A nanobody against a Chloroflexota monooxygenase

The target was a protein annotated as an antibiotic biosynthesis monooxygenase, from a Chloroflexota bacterium; the sequence may be one domain of it.

Target sequence: MKSSVAEGLYMAEHASIVRLTRFQPASGKRDELIRRLVDGAEGIRELEGCFGAQICTVRENPDVIVAISRWASQAAVDNFLRTTEAQRAEVAKLTATPPSVEHLISAT

The site was largely helical. One stretch supplied R35, D39, G40, E42, G43, I44 and E46, followed by L47 in a loop, while another helical stretch supplied T83, T84 and Q87. The binder was a 114-residue nanobody, numbered sequentially along its chain.

Starting design: QVQLVESGGGLVQAEGSLRLSCLVSGDVSNFYVAGWYRQAPGKQREFVARIIFDTVTTYADSVRGRFTISKDNSKKTLYLQMGSLQPEDTAVYYCRLPLRGDYWGQGTQVTVSS

Folding the sequences together gives this model.
């Protein structure tokens, strides 16, 4: 009766790591930054081990842009970082301060 | 809007080579996912090659080792270097950017004669 296969499939699809990056656009660069991040998210979604990527604005603080991506493993995050190094450096040029990064571990 | 224009197709003898180009223009500053597809007469359009973030490449089994996808960001141009061409490679070749609108070019004809 208990579906251990269904539990295994759910756990396999559940992200182990959520990467959250906060950006503050440099003066006059907000629209370009958003466009870069949105375009980048399309590439990120194609990388092995990525379960999703989304670019958000923050309702309570409209000057902040947040990128959220969901990963199967640390190895997937490491590959993403290696693959996108140049693109992330170009994005950083559009920011007023260095982007802040958190890697969140699934509590489940 | 985004426009894709392929060029470089033509008639070539078996075992020959061609280089296809796809010029990306319009309201696009960067494209991080791009690819080539092809459609032979009477067949469904099929995947040929994809490049992600300038470095991650994947190929259909039928072309692996013979075709190379690349891009030049400064020229906003995607390339497909085709070597060791065979008659079964005869098709219309399309470039694709799976951006929000899922953009396709008009295609360029490649004909490989025996």
């Amino acid at each position: 009766m208990k579906s251990s296969v269904a539990e295994g499939l759910y756990m396999a699809e559940h992200a182990s790591i959520v990467r959250l990056t906060r950006f503050q656009p440099a003066s006059g660069k907000r629209d370009e930054l958003i466009r870069r991040l949105v375009d980048g998210a399309e590439g990120i979604r194609e990388l092995e081990g990525c379960f999703g990527a989304q670019i958000c604005t923050v309702r309570e603080n409209p000057d902040v842009i947040v990128a959220i991506s969901r990963w199967a493993s640390q190895a997937a995050v490491d590959n993403f970082l290696r693959t996108t190094e140049a693109q992330r450096a170009e994005v950083a040029k559009l920011t007023a301060t260095p982007p802040s990064v958190e890697h969140l571990i699934s509590a489940t | 809007q985004v426009q894709l224009v392929e060029s470089g197709g033509g008639l070539v003898q078996a075992e020959g080579s061609l280089r296809l180009s796809c010029l990306v223009s319009g309201d696009v500053s960067n494209f991080y996912v791009a690819g080539w597809y092809r459609q032979a007469p009477g067949k469904q359009r099929e995947f040929v090659a994809r490049i992600i973030f300038d470095t991650v490449t994947t190929y259909a089994d039928s072309v692996r080792g013979r075709f190379t996808i690349s891009k030049d960001n400064s020229k906003k141009t995607l390339y497909l270097q085709m070597g060791s061409l065979q008659p079964e490679d005869t098709a219309v070749y399309y470039c694709r950017l799976p951006l929000r609108g899922d953009y396709w070019g008009q295609g360029t004809q490649v004909t490989v004669s025996s």

At the outset, binder residues S29, N30, Y32 and V33 in CDR1 lay along the first stretch, I52, F53 and D54 in CDR2 spanned both, and R100 in CDR3 made a backbone hydrogen bond with target E42. Every structure and outcome here was computed, and none was measured. All swaps were in the binder, and each variant was built on and compared with the best design so far.

1. Y32N+T55V ranked worse than the start. In CDR1, Y32 had rested against target D39, G40 and Q87, whereas asparagine offered only a hydrogen bond to the D39 backbone. Position 55 in CDR2 grazed target T83 either way. Losing the ring's coverage was a plausible cost, though the swaps were not separated.

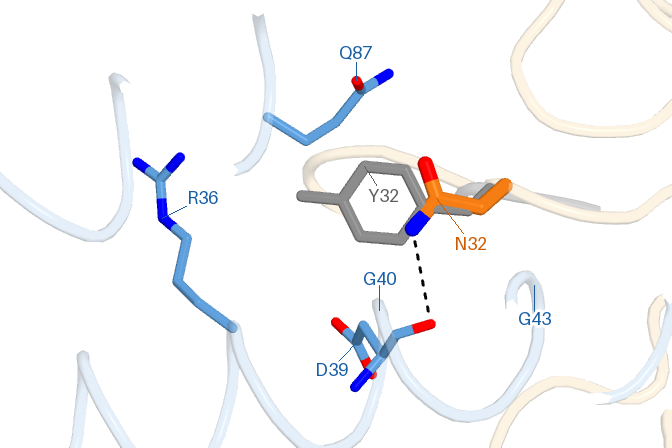
Y32N beside target D39, G40 and Q87, with the old side chain gray, the new one orange and target residues blue. The close-ups each come from a single predicted structure, whose polar contacts are dashed; the description keeps to bonds found in a majority of the models.

2. S29E+P98I+L99Y increased predicted affinity, and all three swaps were carried forward. In CDR1, a hydrogen bond to target R35 became a salt bridge with added packing, although E29 also sat near the like-charged target D39. In CDR3, I98 brushed target E42 and E46, and Y99 settled against D39. The charge pair was an attractive explanation, but the gain belonged to the group.

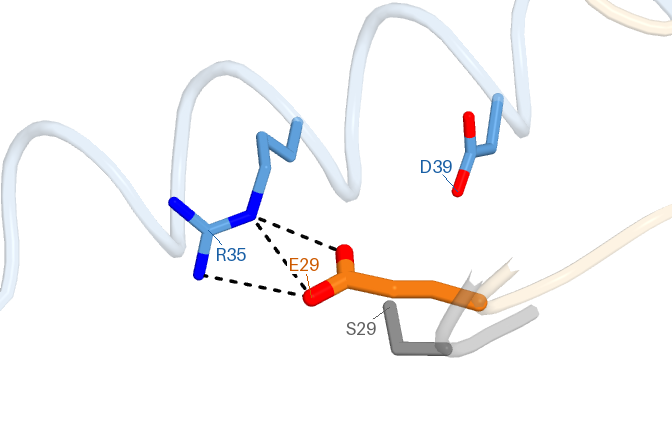
S29E with target R35 and D39.

3. With E29S+N30G, the modelled interface deteriorated sharply. E29 gave up its salt bridge to target R35, and N30 its packing on target R36 and D39 and its backbone hydrogen bond to D39. Neither replacement held a steady contact, suggesting that this end of CDR1 had lost its anchorage.

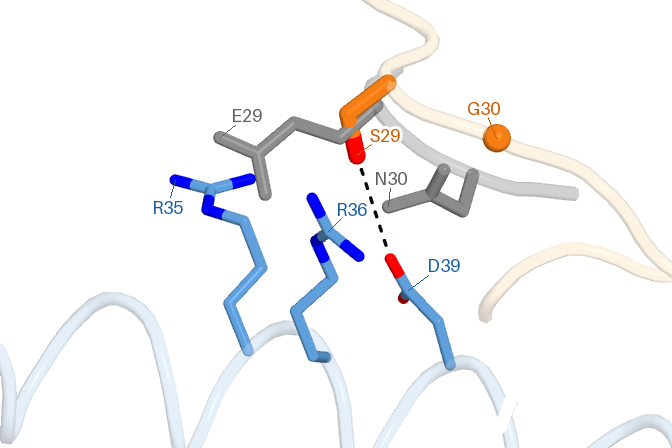
E29S+N30G near target R35, R36 and D39.

4. F53W+V56G ranked far worse. F53 had fitted against target G40, G43, I44, L47, T83, T84 and Q87; tryptophan, despite its size, lost I44, L47 and T83. The larger ring probably seated poorly, while glycine at 56, a position only lightly in contact, may have loosened CDR2.

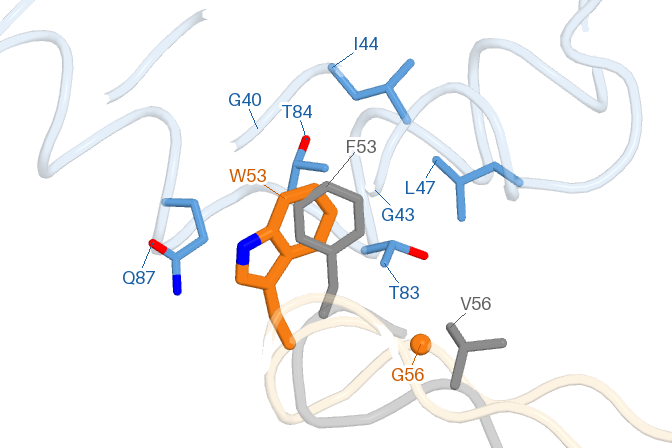
F53W+V56G among target G40, G43, I44, L47, T83, T84 and Q87.

5. F31M+T57K improved the modelled interface and became the best design so far. Neither position 31 in CDR1 nor 57 in CDR2 touched the target steadily, before or after. Binder N30 gained a hydrogen bond to target D39, so any benefit was presumably indirect.

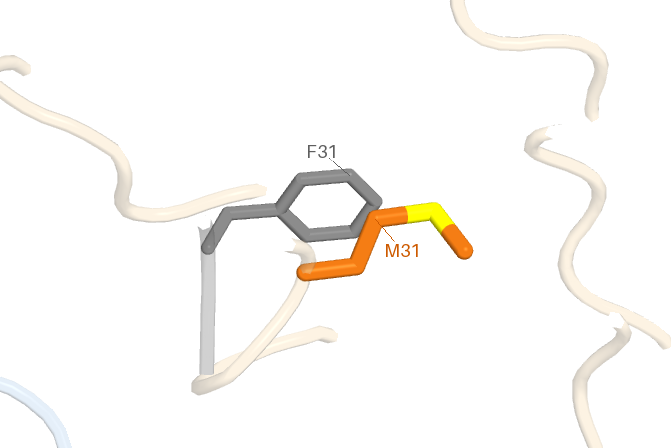
F31M, with no target residue close enough to be drawn.

6. Predicted affinity fell steeply with R50Y+F53T+Y99L. The variant could not be placed reliably on the target, so its contacts were unknown. R50 had only skimmed target E46, and Y99 by now only skimmed D39 and E42. F53 had packed extensively, making its replacement by a small polar residue the likeliest cause, though not an isolated one.

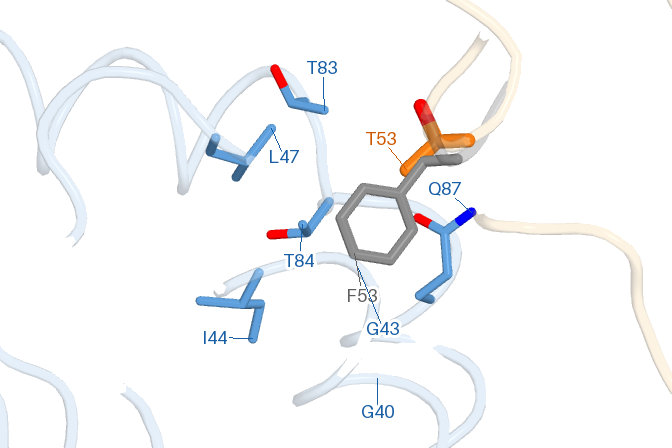
F53T laid onto the earlier design's pose, with target G40, G43, I44, L47, T83, T84 and Q87.

7. T55V alone ranked worse. Exchanging a hydroxyl for a methyl turned a glancing contact with target T83 into packing, so the contacts did not explain the decline. This edge of CDR2 may have preferred a polar group. The result also meant that Y32N could not take all the blame in variant 1.

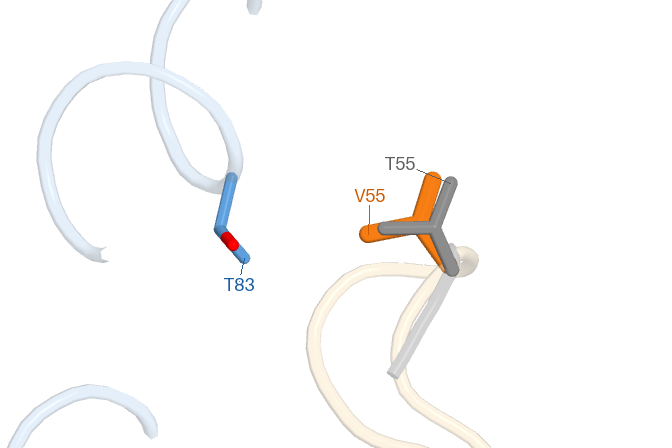
T55V next to target T83.

8. T58E increased predicted affinity and was kept. T58 had made no steady contact, and glutamate only just reached target E46. The notable change was at binder R50, which gained a salt bridge with E46 and a hydrogen bond to its backbone. The new acid may have helped by orienting that arginine.

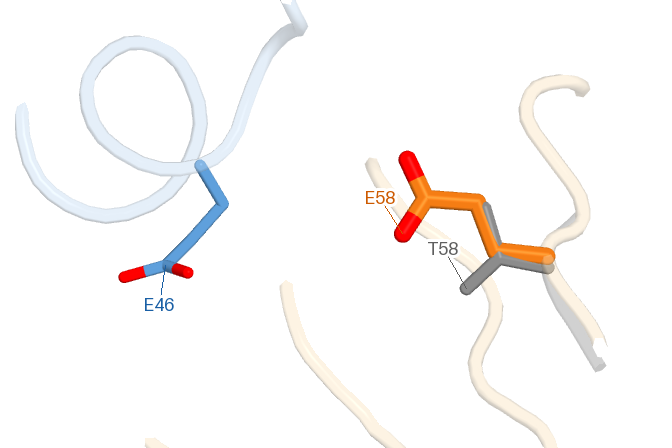
T58E near target E46.

9. The modelled interface deteriorated greatly with Y32N+Y99S. N32 again traded packing on target D39, G40 and Q87 for one hydrogen bond, and S99 retained only a faint touch on target E42. Binder R50 lost its hydrogen bond to the target E46 backbone, and binder I52 left target L47, suggesting that the disturbance spread to CDR2.

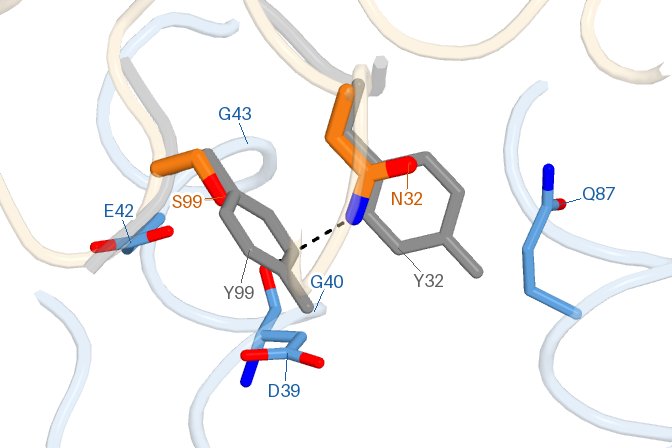
Y32N+Y99S with target D39, G40, E42 and Q87.

10. M31F+I98R+Y99L ranked worse. R98 formed salt bridges with target E42 and E46, which isoleucine had merely brushed, L99 packed on target D39, and position 31 stayed out of contact. However, binder N30 and R50 lost their hydrogen bonds to target D39 and the E46 backbone, respectively. The new charge pairs were not enough to carry this combination.

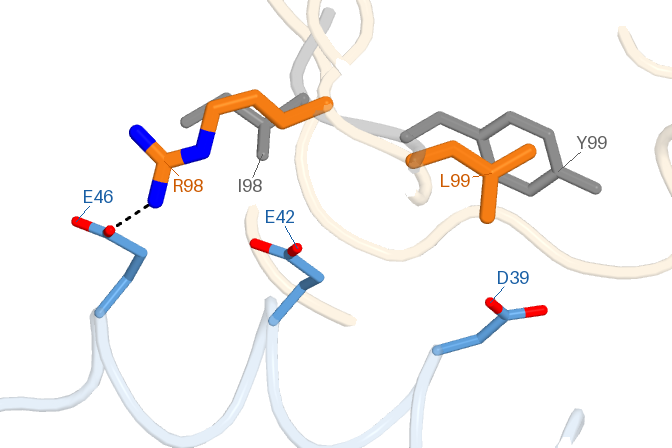
I98R+Y99L facing target D39, E42 and E46.

11. Y32Q by itself caused a large decrease in predicted affinity. Like asparagine, glutamine hydrogen-bonded to the target D39 backbone but surrendered the packing on D39, G40 and Q87. Glycine leaves a helix surface open to a flat ring, and a flexible amide was apparently a poor substitute there.

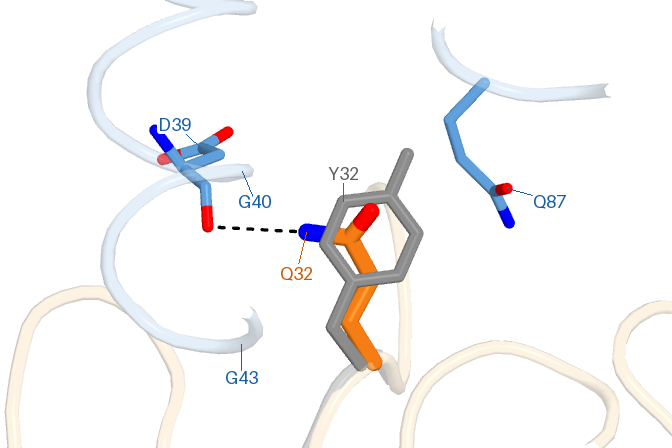
Y32Q against target D39, G40 and Q87.

12. On its own, Y99L decreased predicted affinity. Leucine packed on target D39 more closely than tyrosine had, but in CDR2, R50 lost its hydrogen bond to the target E46 backbone and I52 its contact with target L47. Tyrosine may therefore have supported the overall fit more than its light contacts implied.

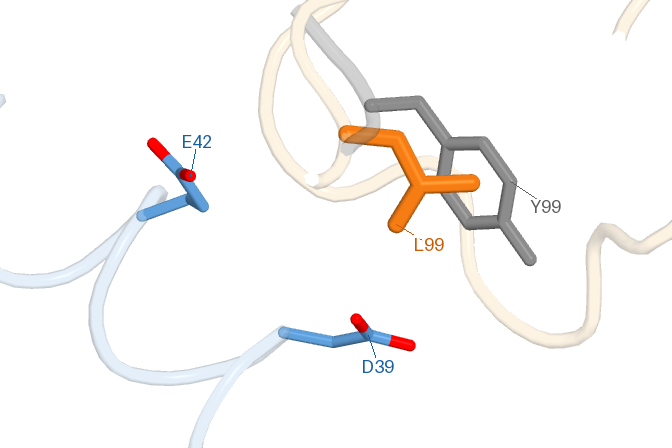
Y99L beside target D39 and E42.

13. R50H+I98H ranked below the best design so far. H98 gained packing on target E42, but H50 made no steady contact, forfeiting both the salt bridge and the hydrogen bond to target E46. Histidine is shorter than arginine and mostly neutral, which probably accounted for that loss.

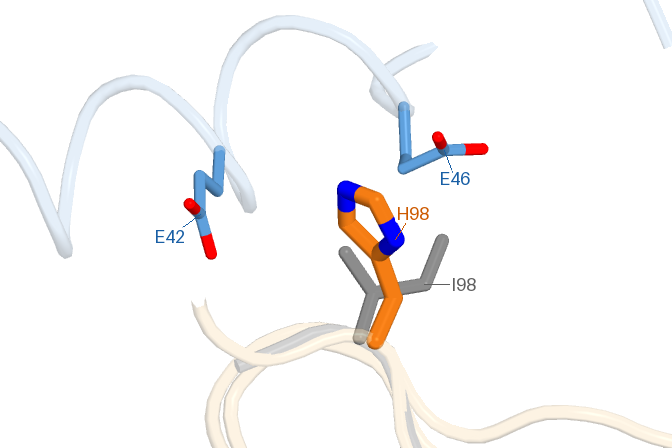
I98H with target E42 and E46.

14. Y32N+E58D made the modelled interface deteriorate. N32 once more replaced ring packing with a hydrogen bond to the target D39 backbone, and the shorter D58 no longer reached target E46. Binder T55 gained a hydrogen bond to the backbone of target T83, while binder F53 slipped off that residue. The decline fitted the other amide swaps at 32, though D58 may have contributed.

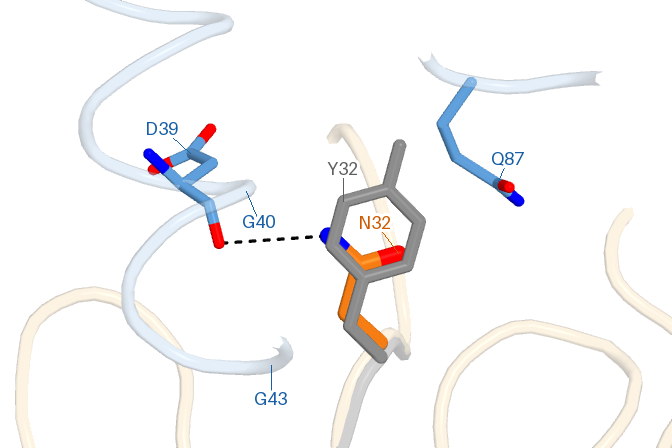
Y32N near target D39, G40, G43 and Q87.

15. Predicted affinity decreased with M31L+V56G. Position 31 remained away from the target. V56 had by now come to pack on target T83, which glycine scarcely touched, and binder I52 lost target G43. Valine may have both supplied surface and steadied CDR2, although its removal was not tested alone.

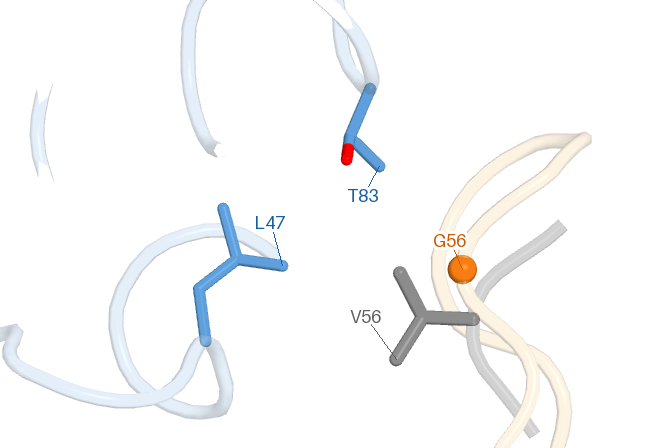
V56G beside target L47 and T83.

16. Y32F+R100S ranked much worse. Phenylalanine preserved the packing on target D39, G40 and Q87. Serine kept the backbone hydrogen bond with target E42 but lost the salt bridge that R100 had formed with D39, along with an unfavorable approach to target R35. The missing salt bridge was the more evident cost, though a role for the tyrosine hydroxyl could not be excluded.

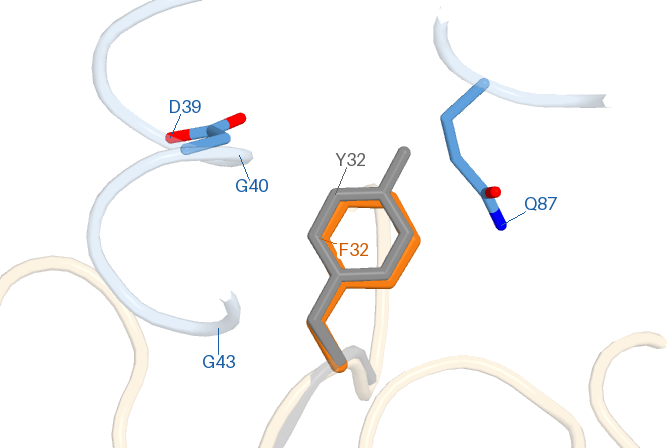
Y32F against target D39, G40, G43 and Q87.

17. Under M31F+Y99S, the modelled interface deteriorated. Position 31 again made no steady contact, and serine lost tyrosine's slight touch on target D39. Binder E29 and N30 gained packing on target R35 and D39, respectively, but binder I52 lost target L47. That loss had accompanied Y99L alone too, consistent with an indirect role for Y99.

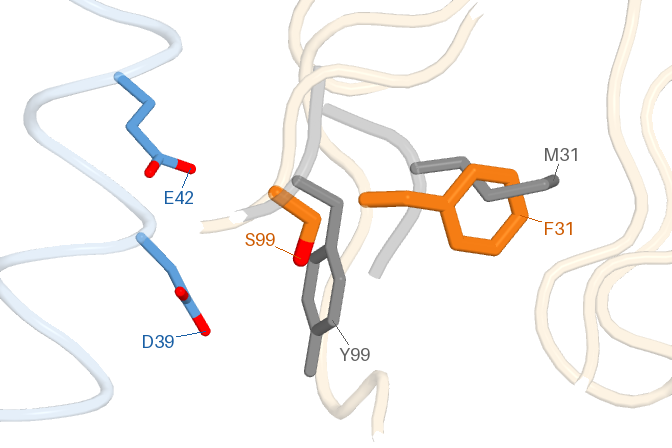
Y99S+M31F with target D39 and E42.

18. I52V+E58T+I98T lowered predicted affinity. The shorter V52 kept target G43 and E46 but missed L47, and neither threonine reached E46. Binder R50 lost its hydrogen bond to the E46 backbone, and binder R100 its bond with target E42. The change at R50 agreed with a supporting role for E58, though any of the swaps could have mattered.

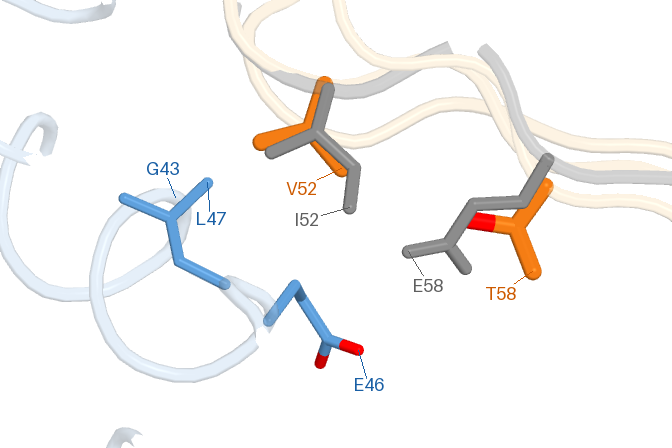
I52V+E58T near target G43, E46 and L47.

19. I52L+Y99K+G101Y ranked worse. Leucine held target E46 but lost G43 and L47, suggesting that isoleucine's branching fitted better. K99 gained packing and a salt bridge with target D39, while Y101 in CDR3 lost glycine's faint contact with target E42. Binder V33 also left target E46, and binder R50 lost its hydrogen bond there, so the added charge pair came with a poorer fit elsewhere.

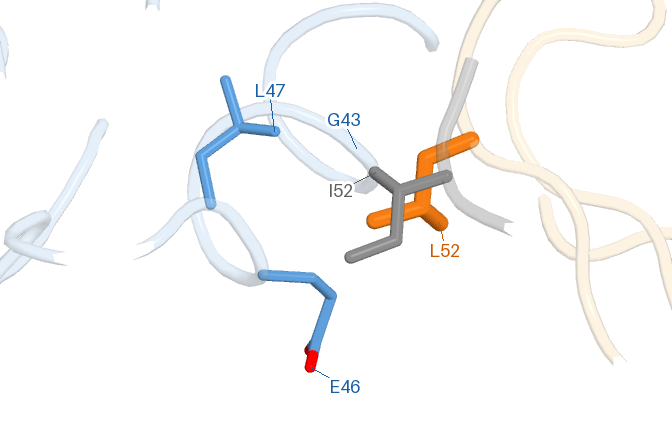
I52L with target G43, E46 and L47.

The best design overall was variant 8, which carried S29E+F31M+T57K+T58E+P98I+L99Y. It ranked far better than the start, with a confidently predicted interface.

Final design: QVQLVESGGGLVQAEGSLRLSCLVSGDVENMYVAGWYRQAPGKQREFVARIIFDTVKEYADSVRGRFTISKDNSKKTLYLQMGSLQPEDTAVYYCRLIYRGDYWGQGTQVTVSS

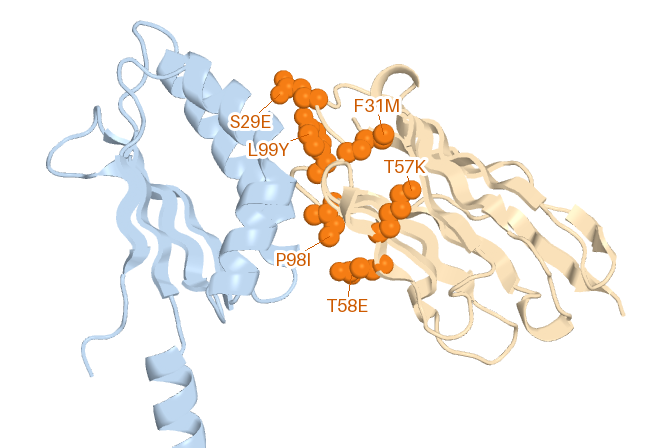
The whole final complex, with the target pale blue, the binder pale orange and side chains that differ from the start as orange spheres.

Against this target, the predictions favored aromatic cover for the glycine-bearing helix face: tyrosine at binder position 32 over target D39, G40 and Q87, and phenylalanine at 53 among target G40, G43, I44, L47, T83, T84 and Q87. Beside them, the preferred design placed branched hydrophobic residues, with I52 on target G43, E46 and L47, V33 on E46 and V56 on T83.

Around that core, the predictions favored arginines at binder positions 50 and 100, paired with target E46 and D39, and N30 hydrogen-bonded to D39. Binder E58 and Y99 appeared to help indirectly. The case for E29 was less certain, since its salt bridge to target R35 was absent from the final model.

The predictions disfavored an amide at binder position 32, valine at 55 and leucine at 99. Combinations that resized F53, put glycine at 30 or 56, or removed either arginine also fared poorly, and those adding salt bridges from 98 or 99 while disturbing existing contacts brought no predicted gain.